Biochemist: The target is the DNA gyrase inhibitor from Salmonella typhi: MDYEIRQEQKRKIAGFHMVGPWEHTVKQGFEQLMTWVDRQRIVPVEWIAVYYDNPDVVPAEKLRCDTVVSVAENFILPDNSEGVIVTAIEGGEYATAVARVEDRDFAKPWERFFDVLEQDSAYQIASAPCFETYLNNGMEDGYWDIEMYIPVQRK

The starting design is an 86-residue minibinder: GFYTPEERRHVGGAAFKLFRAIPLARDPEEARREAAEALRKLKKLLSGEAFKLMLREYLDFWKESSYADNPRAQRIIELLEELAAQ

Co-folded model of the target and the binder:
């Protein structure tokens, strides 16, 4: 798996904070997000899932994620946005990789990415959230292209 | 203005094509060519008012984001500015 280290600016984001098993909450959160985006007639830009926990050590019922769109810095939360949060993904250094998911197994490319990145001689994983951006609508296309982001810092 | 429901579907599809060109294109010129194709098709599907609104919203977002420093995105921003000036 090829990856690169990039400097990212802070991203302003809006959407839904979810708690529970990610195999259920990511889908539920994006369904809520799509309804809100369509109702409010927001122009979609980046569609993002933000993962705040390590599933190897945090019980599934306590796992946290955000299902969000990126928004402009001047974004104002419109009326009738009950439950919608506005927050940010912090800027900094990230390892980034693209993957295609054809069997809906999103965990597989993430596991490969972590395995490869752990072998990096210059960078270690930082304690900020990981996130992924969606590069197409897999419900229409039959596959998902995603870009994965792992926060890093120099050793 | 606001987009019609059909126009929103077309704008959503074009958004994916523009954003995916940044990580997937081999170089900035390929990114621009793919974005130009997507925008050319979108222009035929939207009213002139809806198309101008979409261009303005994309420029507002992209020029204030980390994409402003990405060479592939810079070529797309240039394209958006050229279209907005017409």
């Amino acid at each position: 798996m090829d990856y690169e280290i990039r400097q990212e600016q802070k991203r302003k984001i809006a959407g839904f904070h979810m708690v529970g098993p990610w195999e259920h909450t990511v889908k539920q959160g994006f369904e809520q997000l799509m309804t809100w985006v369509d109702r409010q007639r927001i122009v979609p830009v980046e569609w993002i899932a933000v993962y705040y926990d390590n599933p190897d050590v945090v019980p599934a019922e306590k796992l946290r994620c955000d299902t969000v769109v990126s928004v402009a810095e001047n974004f104002i939360l419109p009326d009738n946005s009950e439950g919608v949060i506005v927050t940010a993904i912090e800027g900094g250094e990230y390892a980034t990789a693209v993957a295609r998911v054809e069997d809906r197994d999103f965990a597989k490319p993430w596991e490969r990415f972590f395995d490869v990145l752990e072998q990096d001689s210059a960078y270690q994983i930082a304690s900020a959230p990981c996130f992924e951006t969606y590069l197409n609508n897999g419900m229409e296309d039959g596959y998902w292209d995603i870009e994965m982001y792992i926060p890093v810092q120099r050793k | 203005g606001f987009y019609t429901p059909e126009e929103r579907r077309h704008v959503g599809g074009a958004a994916f094509k523009l954003f995916r060109a940044i990580p997937l294109a081999r170089d900035p010129e390929e990114a621009r060519r793919e974005a130009a194709e997507a925008l050319r098709k979108l222009k035929k599907l939207l009213s002139g008012e809806a198309f101008k609104l979409m261009l303005r919203e994309y420029l507002d977002f992209w020029k204030e984001s980390s994409y402003a420093d990405n060479p592939r995105a810079q070529r797309i921003i240039e394209l958006l500015e050229e279209l907005a000036a017409q």

How does it sit?

Structural biologist: The structures, and every verdict on whether binding rises, falls or holds, are computed rather than measured. Binder helix 1 lays F16, R20, P23 and L24 around target L135. Helix 3 rests on target V43 and V45, and the following loop reaches target E8, Q9 and E46. This design is our first template, the running best on which swaps are made.

Biochemist: What does F2Q/R20V/L24F/S66Y do?

Structural biologist: Binder F2 grazes target R41, R20 forms a salt bridge with target D145, L24 contacts target V98 and L135, and S66 hydrogen-bonds to target E8. The variant is a large predicted loss, with no reliable pose. Losing the salt bridge may contribute, but no swap is isolated.

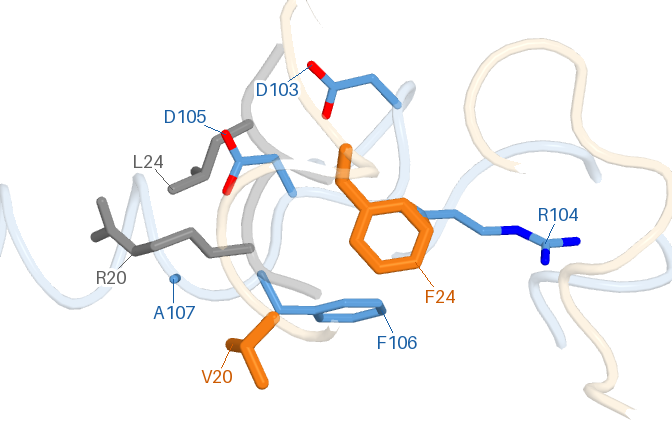
R20V/L24F near target D103 to A107, with the old binder overlaid on the new pose, old side chains gray, new ones orange and target residues blue. In every panel, a dashed line is a polar contact in that particular model; a bond that most other predictions lack is treated as absent in the text.

Biochemist: And Y3V/F16Q/Y67A?

Structural biologist: Binder Y3 leans on target V43, F16 nestles against target W47 and Y134 through N137, and Y67 hydrogen-bonds to target E46. These swaps are expected to hurt badly. The binder cannot be placed with confidence, plausibly because so much aromatic packing disappears.

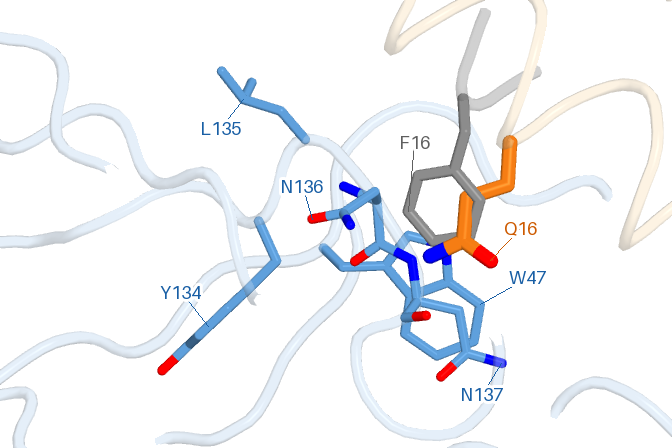
F16Q beside target W47 and Y134 to N137.

Biochemist: What about F16I/P23Y/D69Q?

Structural biologist: Binder F16 occupies that same patch, P23 touches target V98, L135 and E147, and D69 skims target Q9. The predicted loss is large, and the pose uncertain. Isoleucine may cover the patch poorly, or tyrosine may crowd the proline's site.

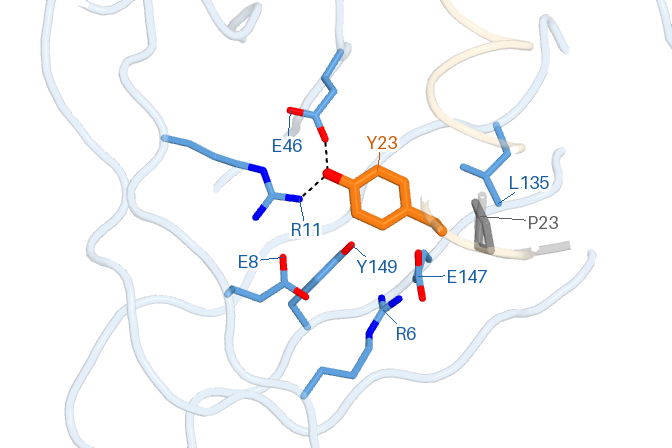
P23Y among target E46, L135, E147 and Y149.

Biochemist: How does F19I/S66A fare?

Structural biologist: Binder F19 lies against target V45 and E46, while S66 contacts target E8 and Q9. This is a large predicted gain and becomes the template. I19 keeps the same partners, and A66 touches target Q9 and R11, giving up the hydrogen bond. Binder W62 now meets target V45, and binder R8 bonds to the backbone of target I42. Smaller side chains may let the binder settle better, though neither swap can claim the credit.

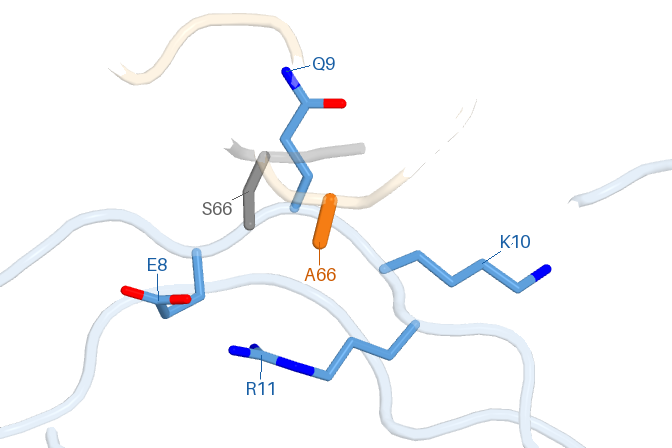
S66A beside target E8, Q9 and R11.

Biochemist: What about F2D alone?

Structural biologist: Binder F2 only brushes target R41. The swap is expected to help and is carried forward. D2 forms a salt bridge with that arginine, so charge pairing probably serves better here than a scarcely used ring.

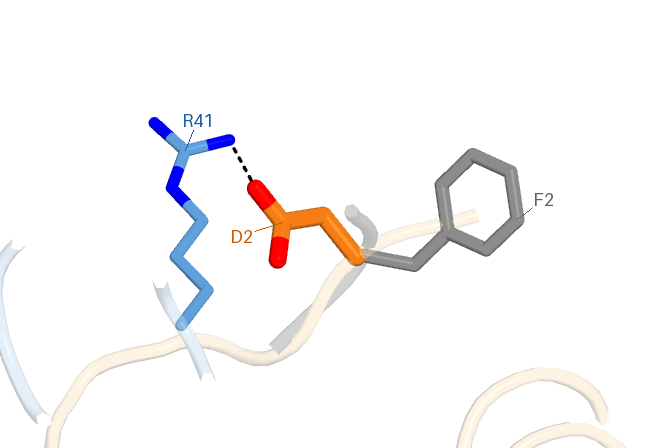
F2D beside target R41.

Biochemist: And P23K/F61A/A66L?

Structural biologist: Binder P23 touches target L135 and E147, F61 covers target V45, S70 and V71, and A66 meets target Q9 and R11. A large predicted gain makes this variant the template. K23 forms a salt bridge with target E147 and a hydrogen bond with target Y149, despite the target's nearby R6 and R11. A61 contacts target V43, while L66 lies against target R11 and bonds through its backbone to target Q9. Lysine's polar partners offer an attractive explanation, but the other swaps could matter as much.

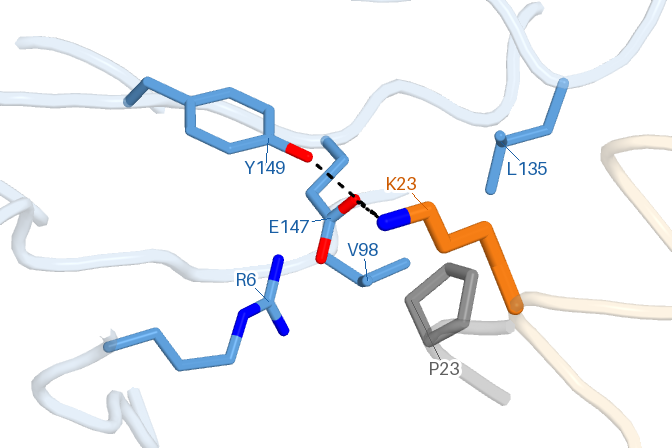
P23K among target R6, L135, E147 and Y149.

Biochemist: What happens with F16V/I19M/K23Y/Y67V?

Structural biologist: Binder F16 sits by target W47, I19 touches target E46 and L135, K23 pairs with target E147, and Y67 bonds to target E46. Together the swaps are expected to hurt greatly. No dependable pose emerges, perhaps because two aromatic contacts and a salt bridge go at once.

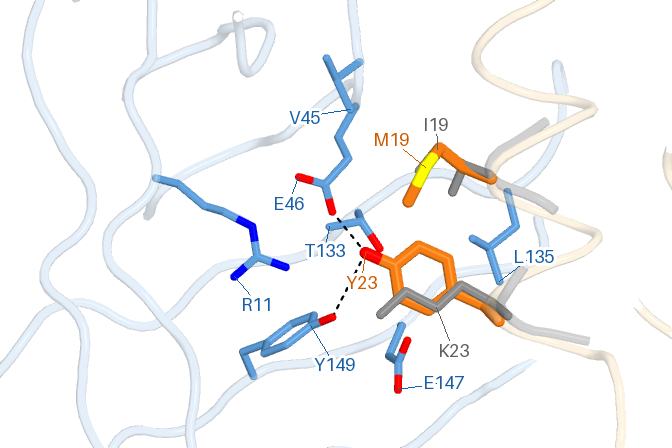
K23Y/I19M near target E46, L135, E147 and Y149.

Biochemist: And K23N/E57W/S65W/L66K?

Structural biologist: Binder K23 and E57 form salt bridges with target E147 and R41 respectively, S65 touches target V45, and L66 rests on target R11. The result is a large predicted loss, without a trustworthy pose. Removing both charge pairs, adding bulky rings and putting lysine near an arginine could each contribute.

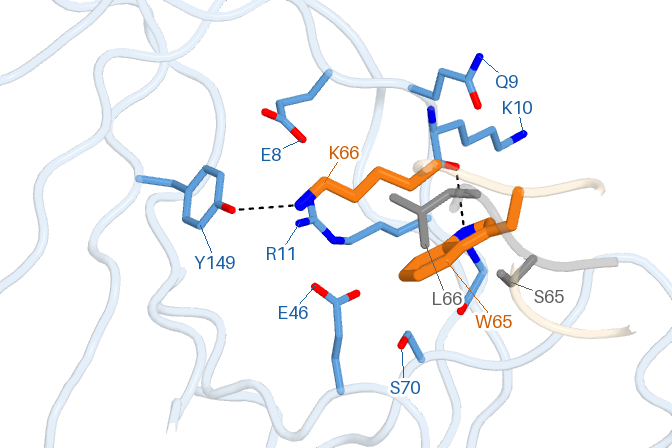
L66K/S65W near target Q9, R11, E46 and S70.

Biochemist: What does L59A/L66Q do?

Structural biologist: Binder L59 has no persistent target contact, and L66 meets target Q9 and R11. This pair is expected to hurt, so the template stays. Q66 hydrogen-bonds to target R11 and A59 remains off the interface, while binder W62 loses its bond to the backbone of target P44. Leucine 59 may support the binder's own fold, but the contacts do not settle the cause.

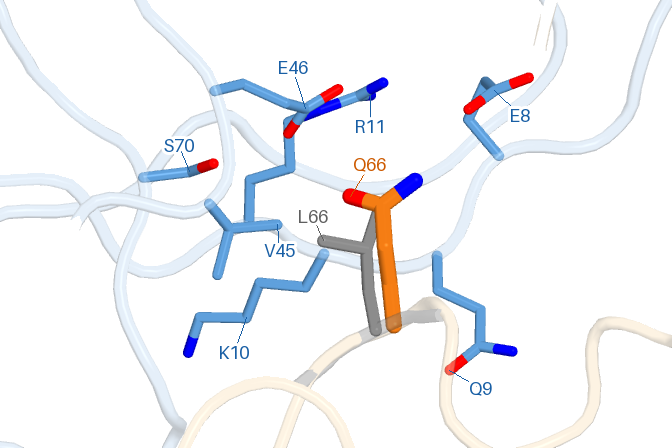
L66Q beside target Q9, R11 and E46.

Biochemist: How about G12F/L24M?

Structural biologist: Binder G12 lies just within reach of target P44 and W47, and L24 touches target L135. The predicted loss is large. F12 contacts target V37 and P44, and M24 reaches target V98 and L135, but binder R8, A15 and I19 lose packing against the target. A ring replacing glycine may wedge helix 1 out of position.

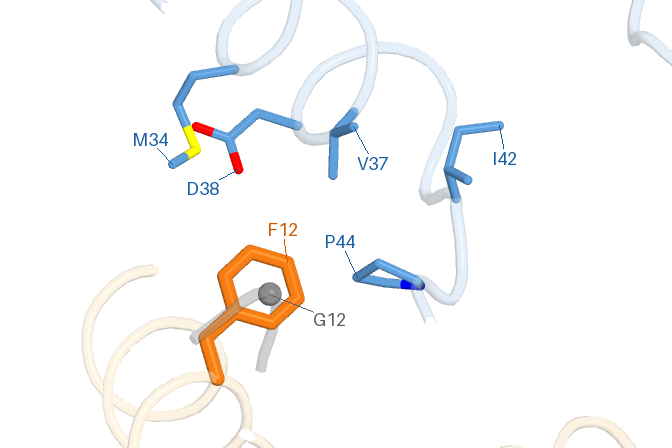
G12F near target V37, D38 and P44.

Biochemist: And E64H/L66Q?

Structural biologist: Binder E64 touches target N74 and shares a backbone hydrogen bond with target E73, while L66 lies on target R11. Predicted binding is essentially unchanged, and the template stays. H64 keeps those contacts and adds target A72, and Q66 hydrogen-bonds to target E46. Contacts lost along helix 1 may offset these additions.

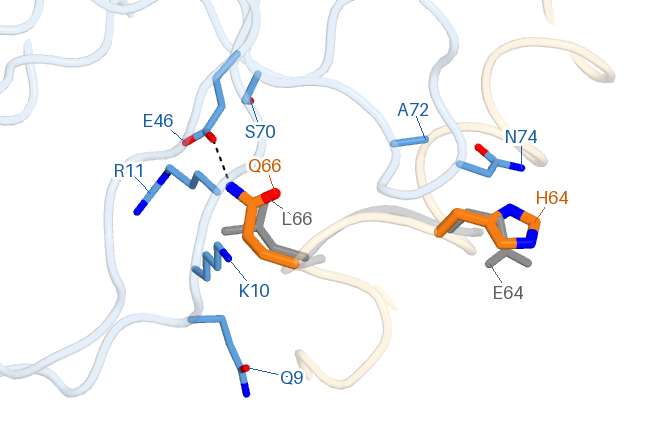
L66Q/E64H near target R11, E46, A72 and N74.

Biochemist: What about A15R/Y58T/E64H/L66Q?

Structural biologist: Binder A15 rests on target P44 and Y58 on target V43, with E64 and L66 placed as before. This variant brings a predicted gain and becomes the template. H64 again reaches target A72 and Q66 target E46, but R15 hardly meets the target and T58 has no lasting contact. Comparison with the previous variant points to A15R/Y58T as the difference in this setting, although their contacts do not explain why.

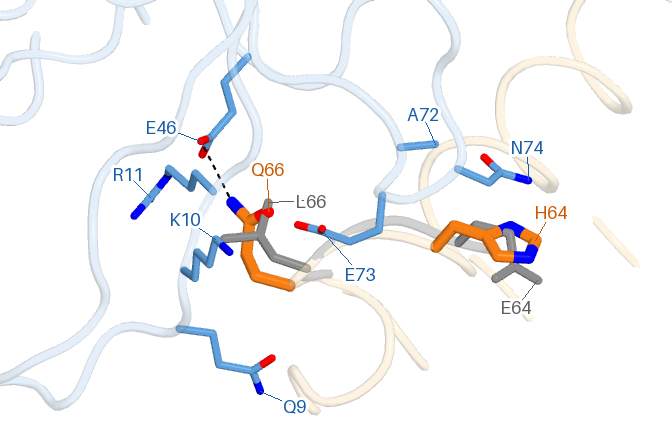
L66Q/E64H near target Q9, R11, E46 and A72 to N74.

Biochemist: How does D60F/Q66E/D69T compare?

Structural biologist: Binder D60 grazes target A72, Q66 bonds to target E46, and D69 bonds to target Q9. The prediction is about level, so the swaps are not kept. F60 touches target N74 and T69 loses the hydrogen bond. E66 forms a salt bridge with target R11 but sits near target E46, so attraction and repulsion may cancel.

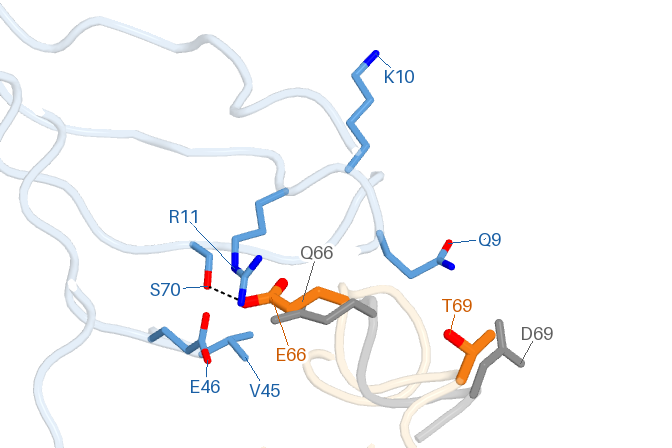
Q66E/D69T near target Q9, R11, E46 and S70.

Biochemist: And R20M/Q66K?

Structural biologist: Binder R20 lies on target L135 and pairs with target D145, while Q66 contacts target Q9, R11 and E46. These swaps are expected to hurt severely, leaving no credible pose. Methionine cannot keep the salt bridge, and lysine may be repelled by target R11. Either could be responsible.

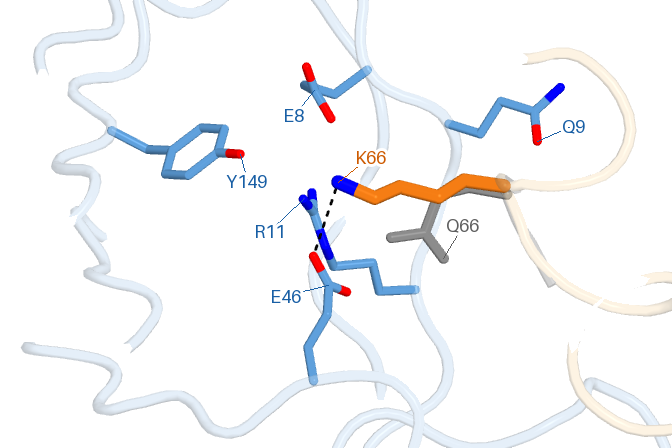
Q66K beside target Q9, R11 and E46.

Biochemist: What does K41E/G48P/W62Y/D69N do?

Structural biologist: Binder K41 and G48 make no sustained target contact, W62 rests on target V45, and D69 bonds to target Q9. Binding is expected to stay much the same, and the template holds. Y62 only skims the valine, and the other new residues have no regular partner. Fresh contacts, including binder K23 bonding to target T133, may compensate.

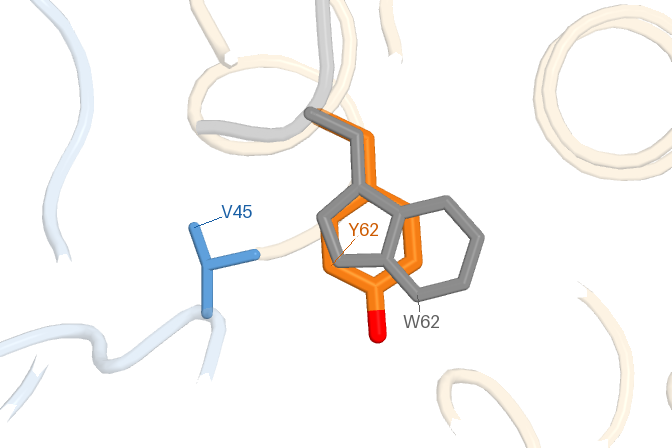
W62Y beside target V45.

Biochemist: And D2E/K41E/D69N?

Structural biologist: Binder D2 pairs with target R41, binder K41 is off the interface, and D69 bonds to target Q9. Neither a gain nor a loss is predicted, so the template stays. E2 keeps the salt bridge and N69 the hydrogen bond, which probably explains the tolerance, while E41 still has no target partner.

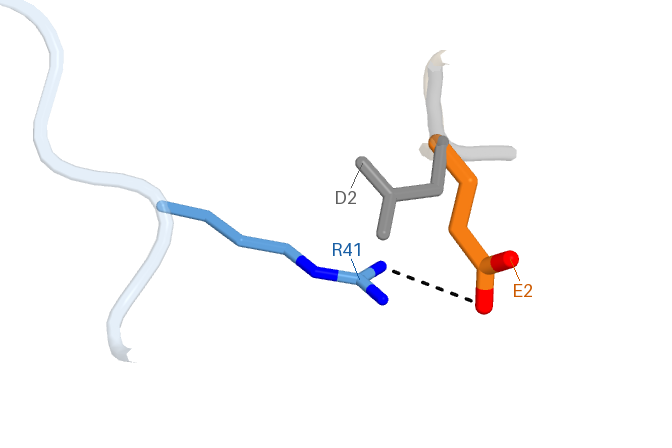
D2E beside target R41.

Biochemist: Which design comes out best overall?

Structural biologist: The one carrying F2D/A15R/F19I/P23K/Y58T/F61A/E64H/S66Q, a large predicted gain over the start with a confidently modelled interface: GDYTPEERRHVGGARFKLIRAIKLARDPEEARREAAEALRKLKKLLSGEAFKLMLRETLDAWKHSQYADNPRAQRIIELLEELAAQ

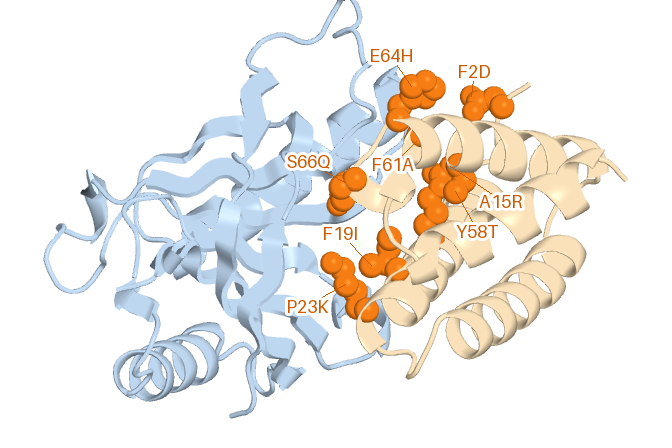
The whole final complex, with the target pale blue, the binder pale orange and side chains that differ from the start as orange spheres.

Biochemist: So what does this target want from a binder?

Structural biologist: The predictions favor an acidic residue at binder position 2, facing target R41, the one gain traced to a single swap. Other preferences are inferred from grouped swaps. On helix 1, they point to aromatic F16 against target W47 and Y134, R20 paired with target D145, K23 reaching target E147 and Y149, and nonpolar L24 over target V98 and L135. Further along, binder Y67 covers target V45 and E46, and side chains smaller than phenylalanine at binder positions 19 and 61 accompany predicted gains.

Binder position 66 accommodates leucine, glutamine or glutamate, depending on the accompanying swaps, whereas lysine there appears only in large predicted losses. The predictions also argue against bulk at binder position 12, tyrosine at 23, and stripping away the rings at 16 and 67 or the positive charges at 20 and 23.